# Binder design against a type III secretion system effector protein

The target is a type III secretion system effector protein from Pseudomonadota.

Target sequence: MDVDMDACVVINLAQDGFDSIGTHGLSSCVCICAKGKNPRGHDILGLLHYPGIQDAQDALSEIRDDMREEGVRKPDIFLVGGMISNQDELGSFEIERDLLALGHDFNIVGAKLHPSMSDRNGEENAINLVMTADGIYYYKSW

Starting minibinder sequence: MRYRKRGYDIERDVRLYEEDGYPIVEFNYRITSPSGKVFLLQYSMPLDDKEKTVRRVNEYLEAIIQ

A model of the two together, with the target as the first chain:
């Protein structure tokens, strides 16, 4: 299951015919990854490809509420992505900081930030990400 | 390195490595709250931006610890 920029998708691994959820082209965006089990023990995975346009609280609320509709009351949240740039407007520091500040409220349990870097000209070393029941995996898009 | 701040246990490892000829510093934090909850932070930056890196890592830690 592929998640486009600014989209939020939640899947049930036992019922929806997918064994993974993923996204592509993470550079300055942060992928908000959600995981939990419903009351029947099904693995529920969520992904929001967050570009920082909406408020961090609204983005976290969206994926939390979508996970709750699938029966996961308190999903574990992981952040993956973000980019360092010499030009601060091309980087993602404020997005990352705003998300991290909400970690207690939204059960953010970890982050892997800046798995790639832009160069001084803004050329992207974007990553692609796949989440399974077993973990979160990412790789270079080029 | 280990230390405490406002009741949080903070373990920090720093790795230096090279990617495509560029020196990279990677910070790995294990932050344990007073209640025992663990947060794992990995943060990578080019080495040549050290002062900015230290400032921003401190901002992230303050956001997590609150």
């Amino acid at each position: 299951m592929d998640v486009d920029m600014d989209a939020c998708v939640v899947i049930n691994l036992a019922q929806d015919g997918f064994d993974s959820i993923g996204t592509h082209g993470l550079s300055s965006c942060v992928c908000i990854c959600a995981k939990g089990k419903n009351p029947r023990g099904h693995d529920i995975l969520g992904l929001l490809h967050y570009p920082g346009i909406q408020d961090a609280q609204d983005a976290l609320s969206e994926i939390r509420d979508d996970m709750r509709e699938e029966g996961v009351r308190k999903p574990d949240i992981f952040l993956v992505g973000g980019m360092i740039s010499n030009q601060d407007e091309l980087g993602s520091f404020e997005i990352e900081r705003d998300l991290l500040a909400l970690g207690h409220d939204f059960n953010i349990v970890g982050a892997k930030l800046h798995p790639s870097m832009s160069d001084r000209n803004g050329e992207e070393n974007a990553i692609n990400l796949v989440m399974t029941a077993d973990g979160i995996y990412y790789y270079k898009s080029w | 390195m280990r230390y405490r701040k406002r009741g949080y246990d903070i373990e920090r490892d720093v790795r230096l490595y090279e990617e495509d000829g560029y020196p990279i510093v990677e910070f790995n934090y294990r932050i344990t709250s007073p209640s025992g909850k663990v947060f794992l932070l990995q943060y990578s930056m080019p080495l040549d931006d050290k002062e900015k890196t230290v400032r921003r890592v401190n901002e992230y830690l303050e956001a997590i610890i609150q």

The structures, and the verdicts on whether a change improves, weakens or maintains binding, are computed rather than measured.

## Trial 1: L40F

Where does the binder change L40F belong: stronger binding, weaker binding or no difference?

Result: No difference is predicted, so the starting design remains the parent. Position 40, in the binder's fourth strand, forms backbone hydrogen bonds with target V109 and A111 as either leucine or phenylalanine. These bonds need no particular side chain, which probably explains the tolerance.

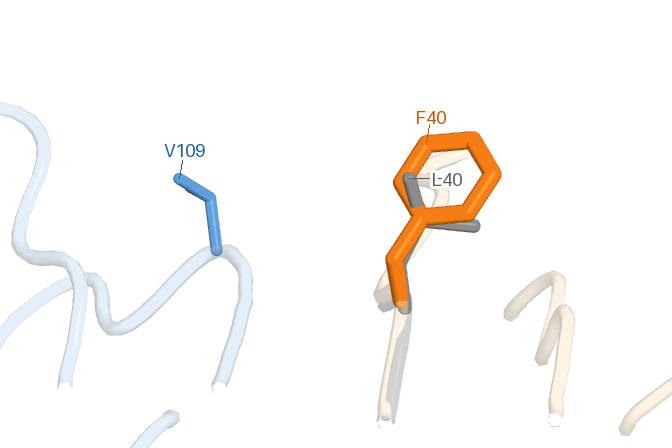
L40F beside target V109, with the old side chain in gray, the new one in orange and the target in blue. Throughout, dashed lines are the polar contacts of just the one model drawn; the discussion ignores those that don't recur across predictions.

## Trial 2: I64K

Would you expect I64K to loosen the binder's hold on the target?

Result: Yes, the predicted hold loosens, and the change is dropped. I64, in the binder's helix, rests against target L100, whereas the lysine cannot be placed with confidence. A charged side chain is probably a poor partner for this nonpolar spot.

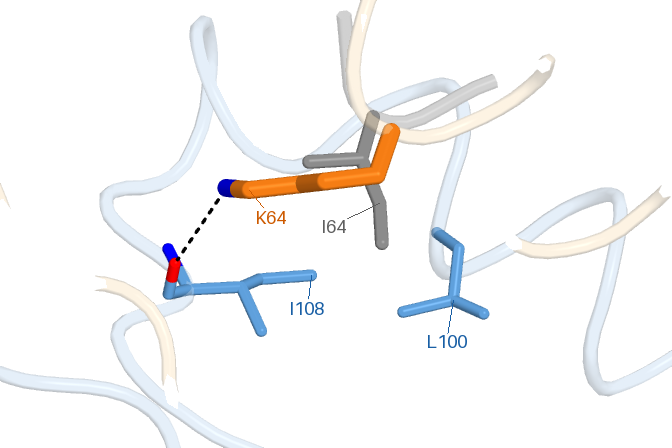
I64K with target L100 and I108.

## Trial 3: F39L

Is the F39L variant a poorer binder than the parent?

Result: No, it is predicted to bind better and becomes the parent. On the binder's fourth strand, F39 touches target L100, I108, V109, G110 and A111. Leucine keeps only I108, V109 and G110.

Elsewhere, binder Y8 gains packing and a hydrogen bond with target H104, while binder Y60 and A63 lose contact with target L113 and L100, respectively. The smaller side chain may let the surfaces settle together differently, but the contacts alone do not explain the gain.

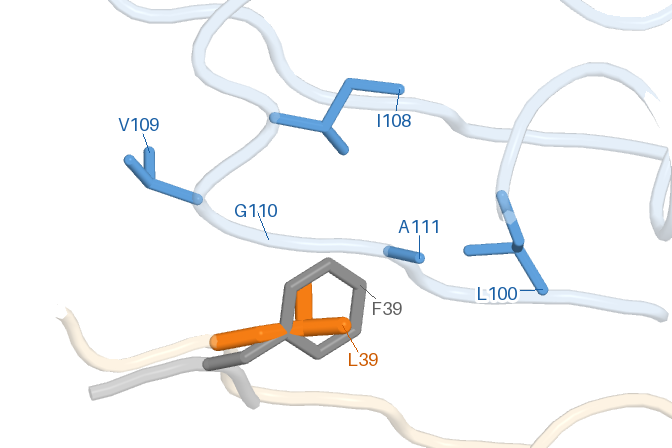
F39L with target L100, I108, V109, G110 and A111.

## Trial 4: Y22R

Is Y22R harmful or helpful?

Result: Neither, according to the prediction, and the parent stays. Y22, in the binder's third strand, lies against target M117, while arginine lies against target D119. Although their charges are opposite, no salt bridge appears, and the trade seems about even.

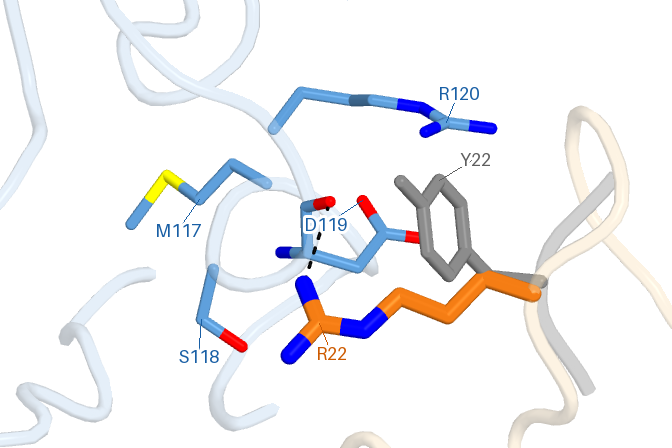
Y22R with target M117, S118, D119 and R120.

## Trial 5: Y43F

Does Y43F make a stronger binder, a weaker one or an equivalent one?

Result: A stronger one is predicted, and Y43F is carried forward. On the binder's fourth strand, Y43 contacts target L113 and H114, while phenylalanine keeps only L113. Binder Y60 gains a hydrogen bond to target H114 and gives up packing with target E96 and R97. Removing the hydroxyl may suit the nonpolar L113 and leave H114 free for its new partner.

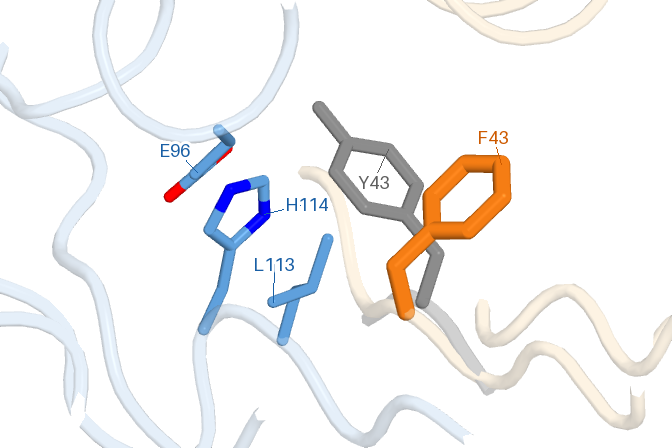
Y43F with target E96, L113 and H114.

## Trial 6: P46F

Is P46F likely to weaken the binder's grip?

Result: No, the modelled grip is about the same, so proline stays. In the parent, this fourth-strand residue touches target I84. Phenylalanine also reaches target S85 and M117, and binder D48 gains a salt bridge with target R120. The added contacts bring no clear benefit, for reasons they do not reveal.

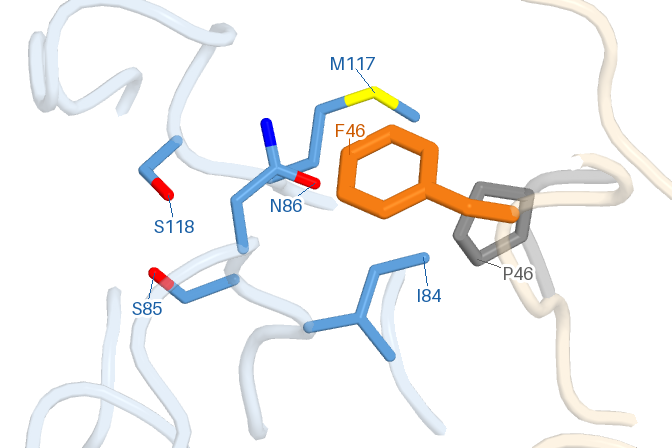
P46F with target I84, S85, N86, M117 and S118.

## Trial 7: L40A

Does the L40A variant bind less well than the parent?

Result: No, it is predicted to be equivalent, and leucine is retained. Alanine preserves the backbone hydrogen bonds to target V109 and A111. With both a larger and a smaller side chain tolerated, binder position 40 appears to contribute mainly through its backbone.

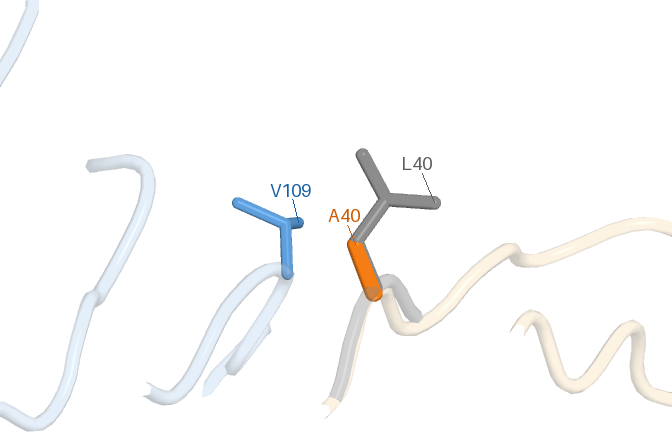
L40A with target V109.

## Trial 8: Y22E

Does Y22E help or harm?

Result: Neither, by the computed comparison, so the parent is unchanged. In this parent, binder Y22 has no consistent contact with the target, and glutamate finds none either. A negative charge with no partner plausibly has little to add.

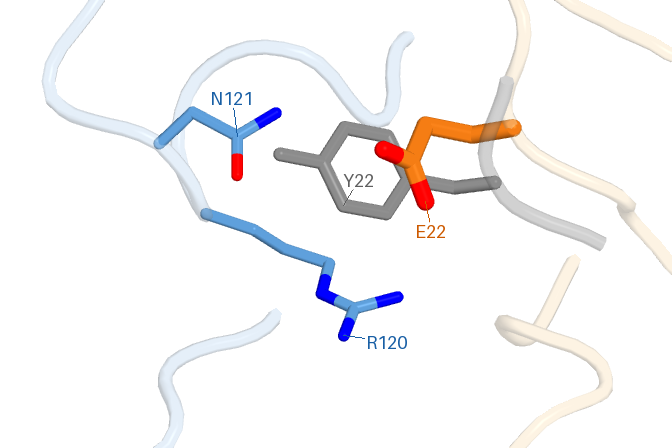
Y22E with target R120 and N121.

## Trial 9: L41P

How would you class L41P: stronger binder, weaker binder or no difference?

Result: It is a weaker binder in the prediction and is set aside. Binder L41 packs against target L113, but proline only grazes target A111. Proline also lacks an amide hydrogen and fits strands poorly, so it may strain the stretch that pairs with the target. New contacts elsewhere, including binder F43 with target L100, do not compensate.

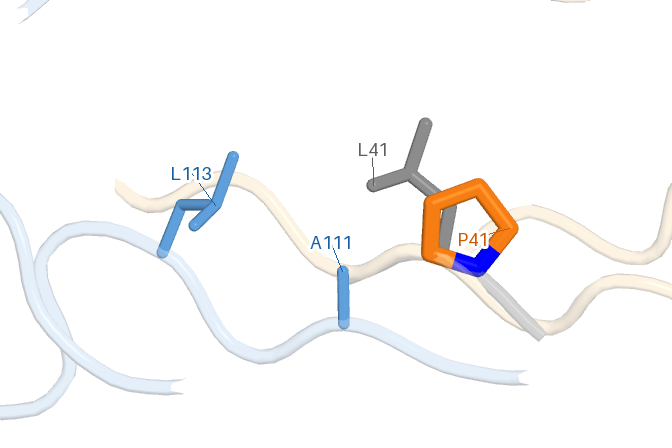
L41P with target A111 and L113.

## Trial 10: Y22R+F43L

Would you expect Y22R+F43L to loosen the binder's hold?

Result: No, the predicted hold tightens, and both changes enter the parent. Where binder Y22 has no regular partner, arginine brushes target N86 and M117. Leucine at binder position 43 keeps the ring's contact with target L113. Binder L41, S44 and Y60 gain packing with target A111, H114 and E96, respectively.

Y22R alone is neutral in trial 4, hinting that the smaller leucine lets the strand seat more closely. That trial uses a different parent, however, so the credit stays with the pair.

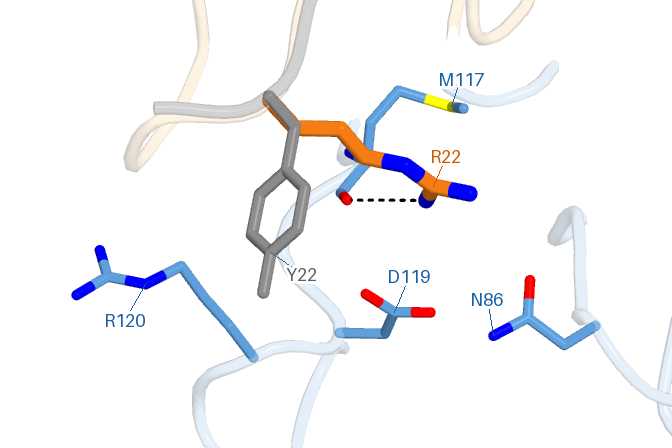
Y22R with target N86, M117, D119 and R120.

## Trial 11: P46Q+A63L

Is P46Q+A63L a poorer binder than the parent?

Result: Yes, it is predicted to be poorer, and neither change is kept. Binder P46 sits against target I84 and M117, while glutamine only skims I84. In the binder's helix, A63 lightly touches target R97, L100 and A101, and leucine presses more fully on R97 and L100.

Despite some gains elsewhere, binder S44, M45 and R56 lose their packing on target H114, packing on I84 and salt bridge to D88, respectively. A polar residue on a nonpolar patch, extra bulk under the helix or both could be responsible.

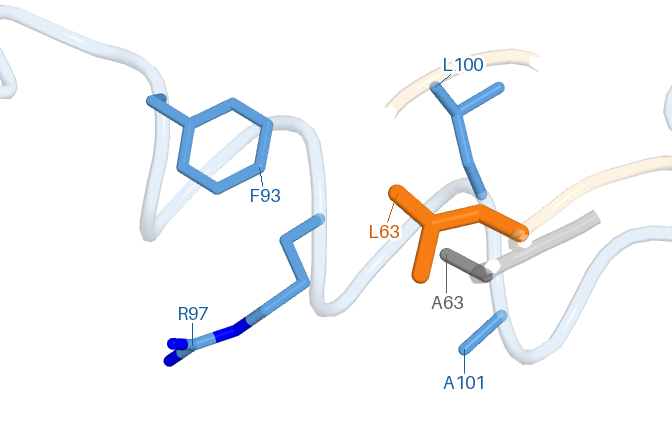
A63L with target F93, R97, L100 and A101.

## Trial 12: A63L+Q66E

Is A63L+Q66E harmful or helpful?

Result: Harmful, going by the prediction, so the parent stands. Leucine replaces the light contacts of binder A63 with packing against target R97 alone. At the binder's end, Q66 hydrogen-bonds to the backbone of target A101, whereas glutamate, whose side chain cannot donate such a bond, makes no lasting contact.

Binder I64 loses target L100, and binder K52 and R56 switch from target D88 to E89. Both trials containing A63L fare worse, suggesting that its bulk displaces the helix, but neither isolates it.

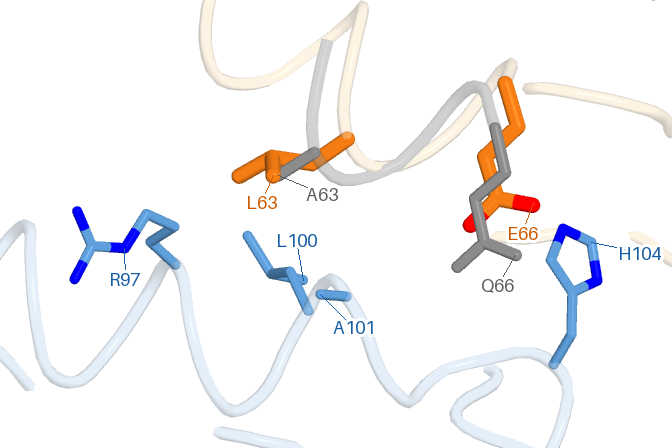
A63L+Q66E with target R97, L100, A101 and H104.

## Trial 13: M45Q

Which describes M45Q: stronger binding, weaker binding or no difference?

Result: Weaker binding is predicted, and methionine stays. Both side chains reach from the binder's fourth strand to target I84, though binder K37 loses its packing with target H104 in the variant. Glutamine is similar in length to methionine, but its polar amide probably suits the hydrocarbon surface of I84 less well.

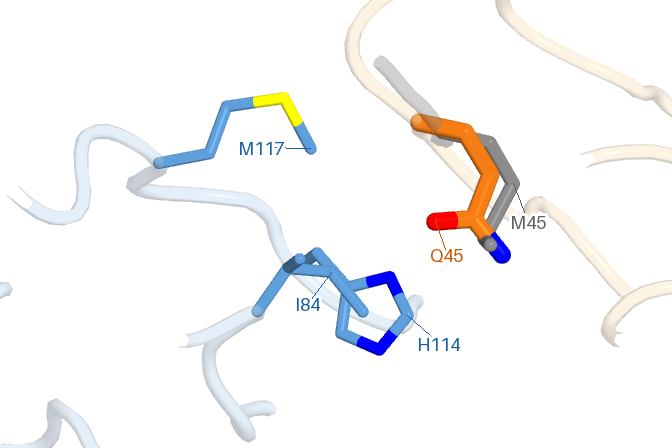
M45Q with target I84, H114 and M117.

## Trial 14: I24S+R56L

Should I24S+R56L slacken the binder's grip?

Result: No, the computed grip is firmer, and this variant becomes the parent. In the binder's third strand, serine keeps the contact that I24 makes with target M117. In the helix, leucine keeps the packing of R56 against target F93 but loses its salt bridge to target D88. Binder K52 loses its bridge to D88 too.

Meanwhile, binder R22 gains a hydrogen bond to target N86, and binder R22 and S44 both settle against target M117. Leucine may suit the aromatic F93 better, and serine may make room around M117, but their effects cannot be separated.

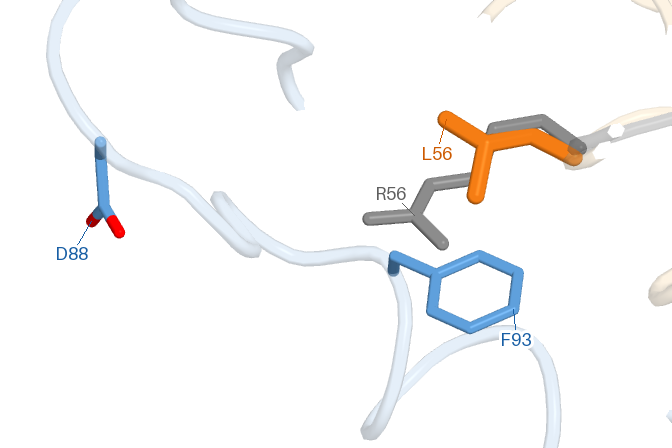
R56L with target D88 and F93.

## Trial 15: L40I+S44A

Does L40I+S44A bind more poorly than the parent?

Result: No, predicted binding is equivalent, and the pair is not adopted. Binder I40 keeps the backbone hydrogen bonds to target V109 and A111. Binder A44, like serine, bonds through its backbone to target L113 and H114 and packs against H114 and M117. The serine hydroxyl therefore seems dispensable.

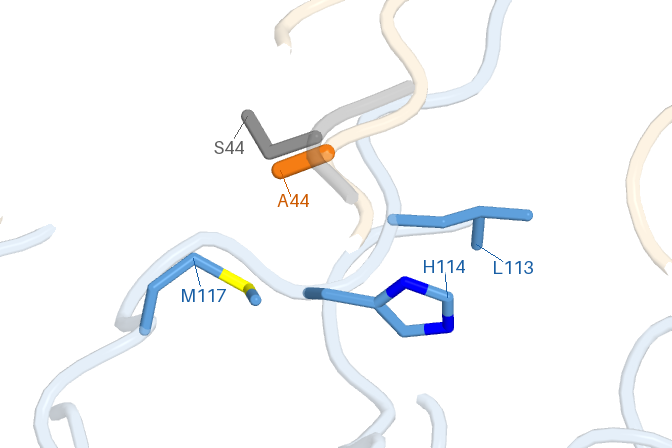
S44A with target L113, H114 and M117.

## Trial 16: L41I+Y60F

Does L41I+Y60F do harm or good?

Result: Harm, the prediction suggests, and the parent is kept. Binder L41 touches target A111 and L113, but isoleucine reaches only A111. At binder position 60, phenylalanine retains packing with target F93, E96, L100 and H114 and adds R97, yet loses tyrosine's hydrogen bonds to E96 and H114.

Either loss could explain the outcome. New salt bridges from binder E26 and E59 to target K112 and R97, respectively, do not make up the difference.

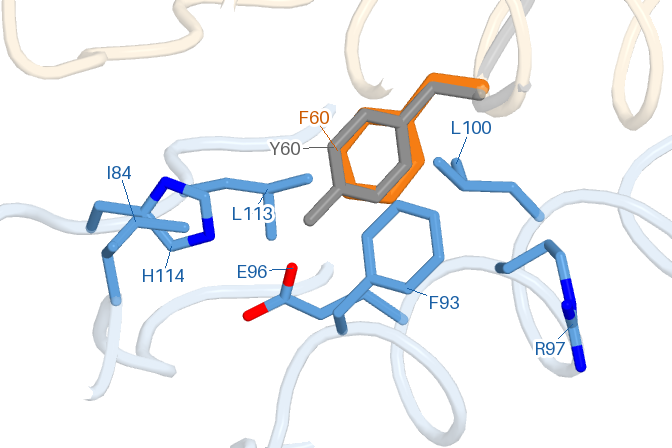
Y60F with target I84, F93, E96, R97, L100, L113 and H114.

## The final design: Y22R+I24S+F39L+Y43L+R56L

The best design comes from trial 14. It is predicted to bind far better than the starting design, and its interface is modelled with confidence.

Final sequence: MRYRKRGYDIERDVRLYEEDGRPSVEFNYRITSPSGKVLLLQLSMPLDDKEKTVRLVNEYLEAIIQ

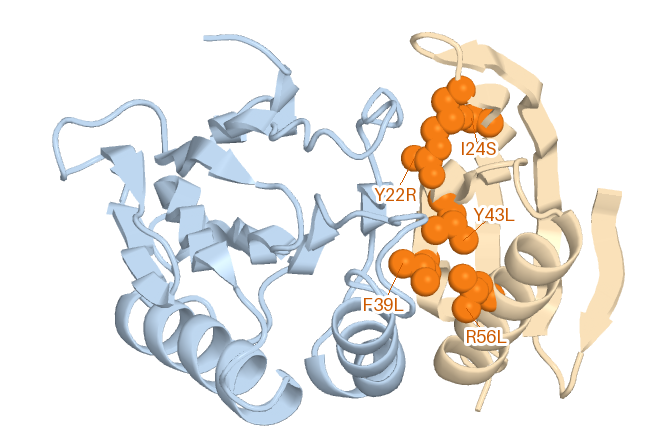
The final complex, with the target in pale blue, the binder in pale orange and side chains that differ from the start as orange spheres.

## What this target wants from a binder

The predictions favor a binder strand whose backbone, at positions 40, 42 and 44, pairs with target V109, A111 and L113. Position 40 accepts nonpolar side chains of varied size, and 44 accepts serine or alanine. Their neighbors are more selective: the favored design places L39 against target I108 through G110, L41 and L43 against target L113, and M45 against target I84. Either proline or phenylalanine serves at binder position 46.

On the binder's helix, the predictions favor nonpolar I64 against target L100. Paired changes more tentatively support L56 against target F93, a small residue at 63, and Y60 for its hydrogen bonds to target E96 and H114. Similarly tentative support applies to binder R22 and S24 near target M117, and to binder Q66 near target A101.

The predictions argue against proline at binder position 41, glutamine at 45 and lysine at 64, and possibly against bulk at 63. Salt bridges to target D88 appear expendable, and extra contacts alone promise nothing. Overall, they favor intact strand pairing flanked by well-fitted nonpolar side chains.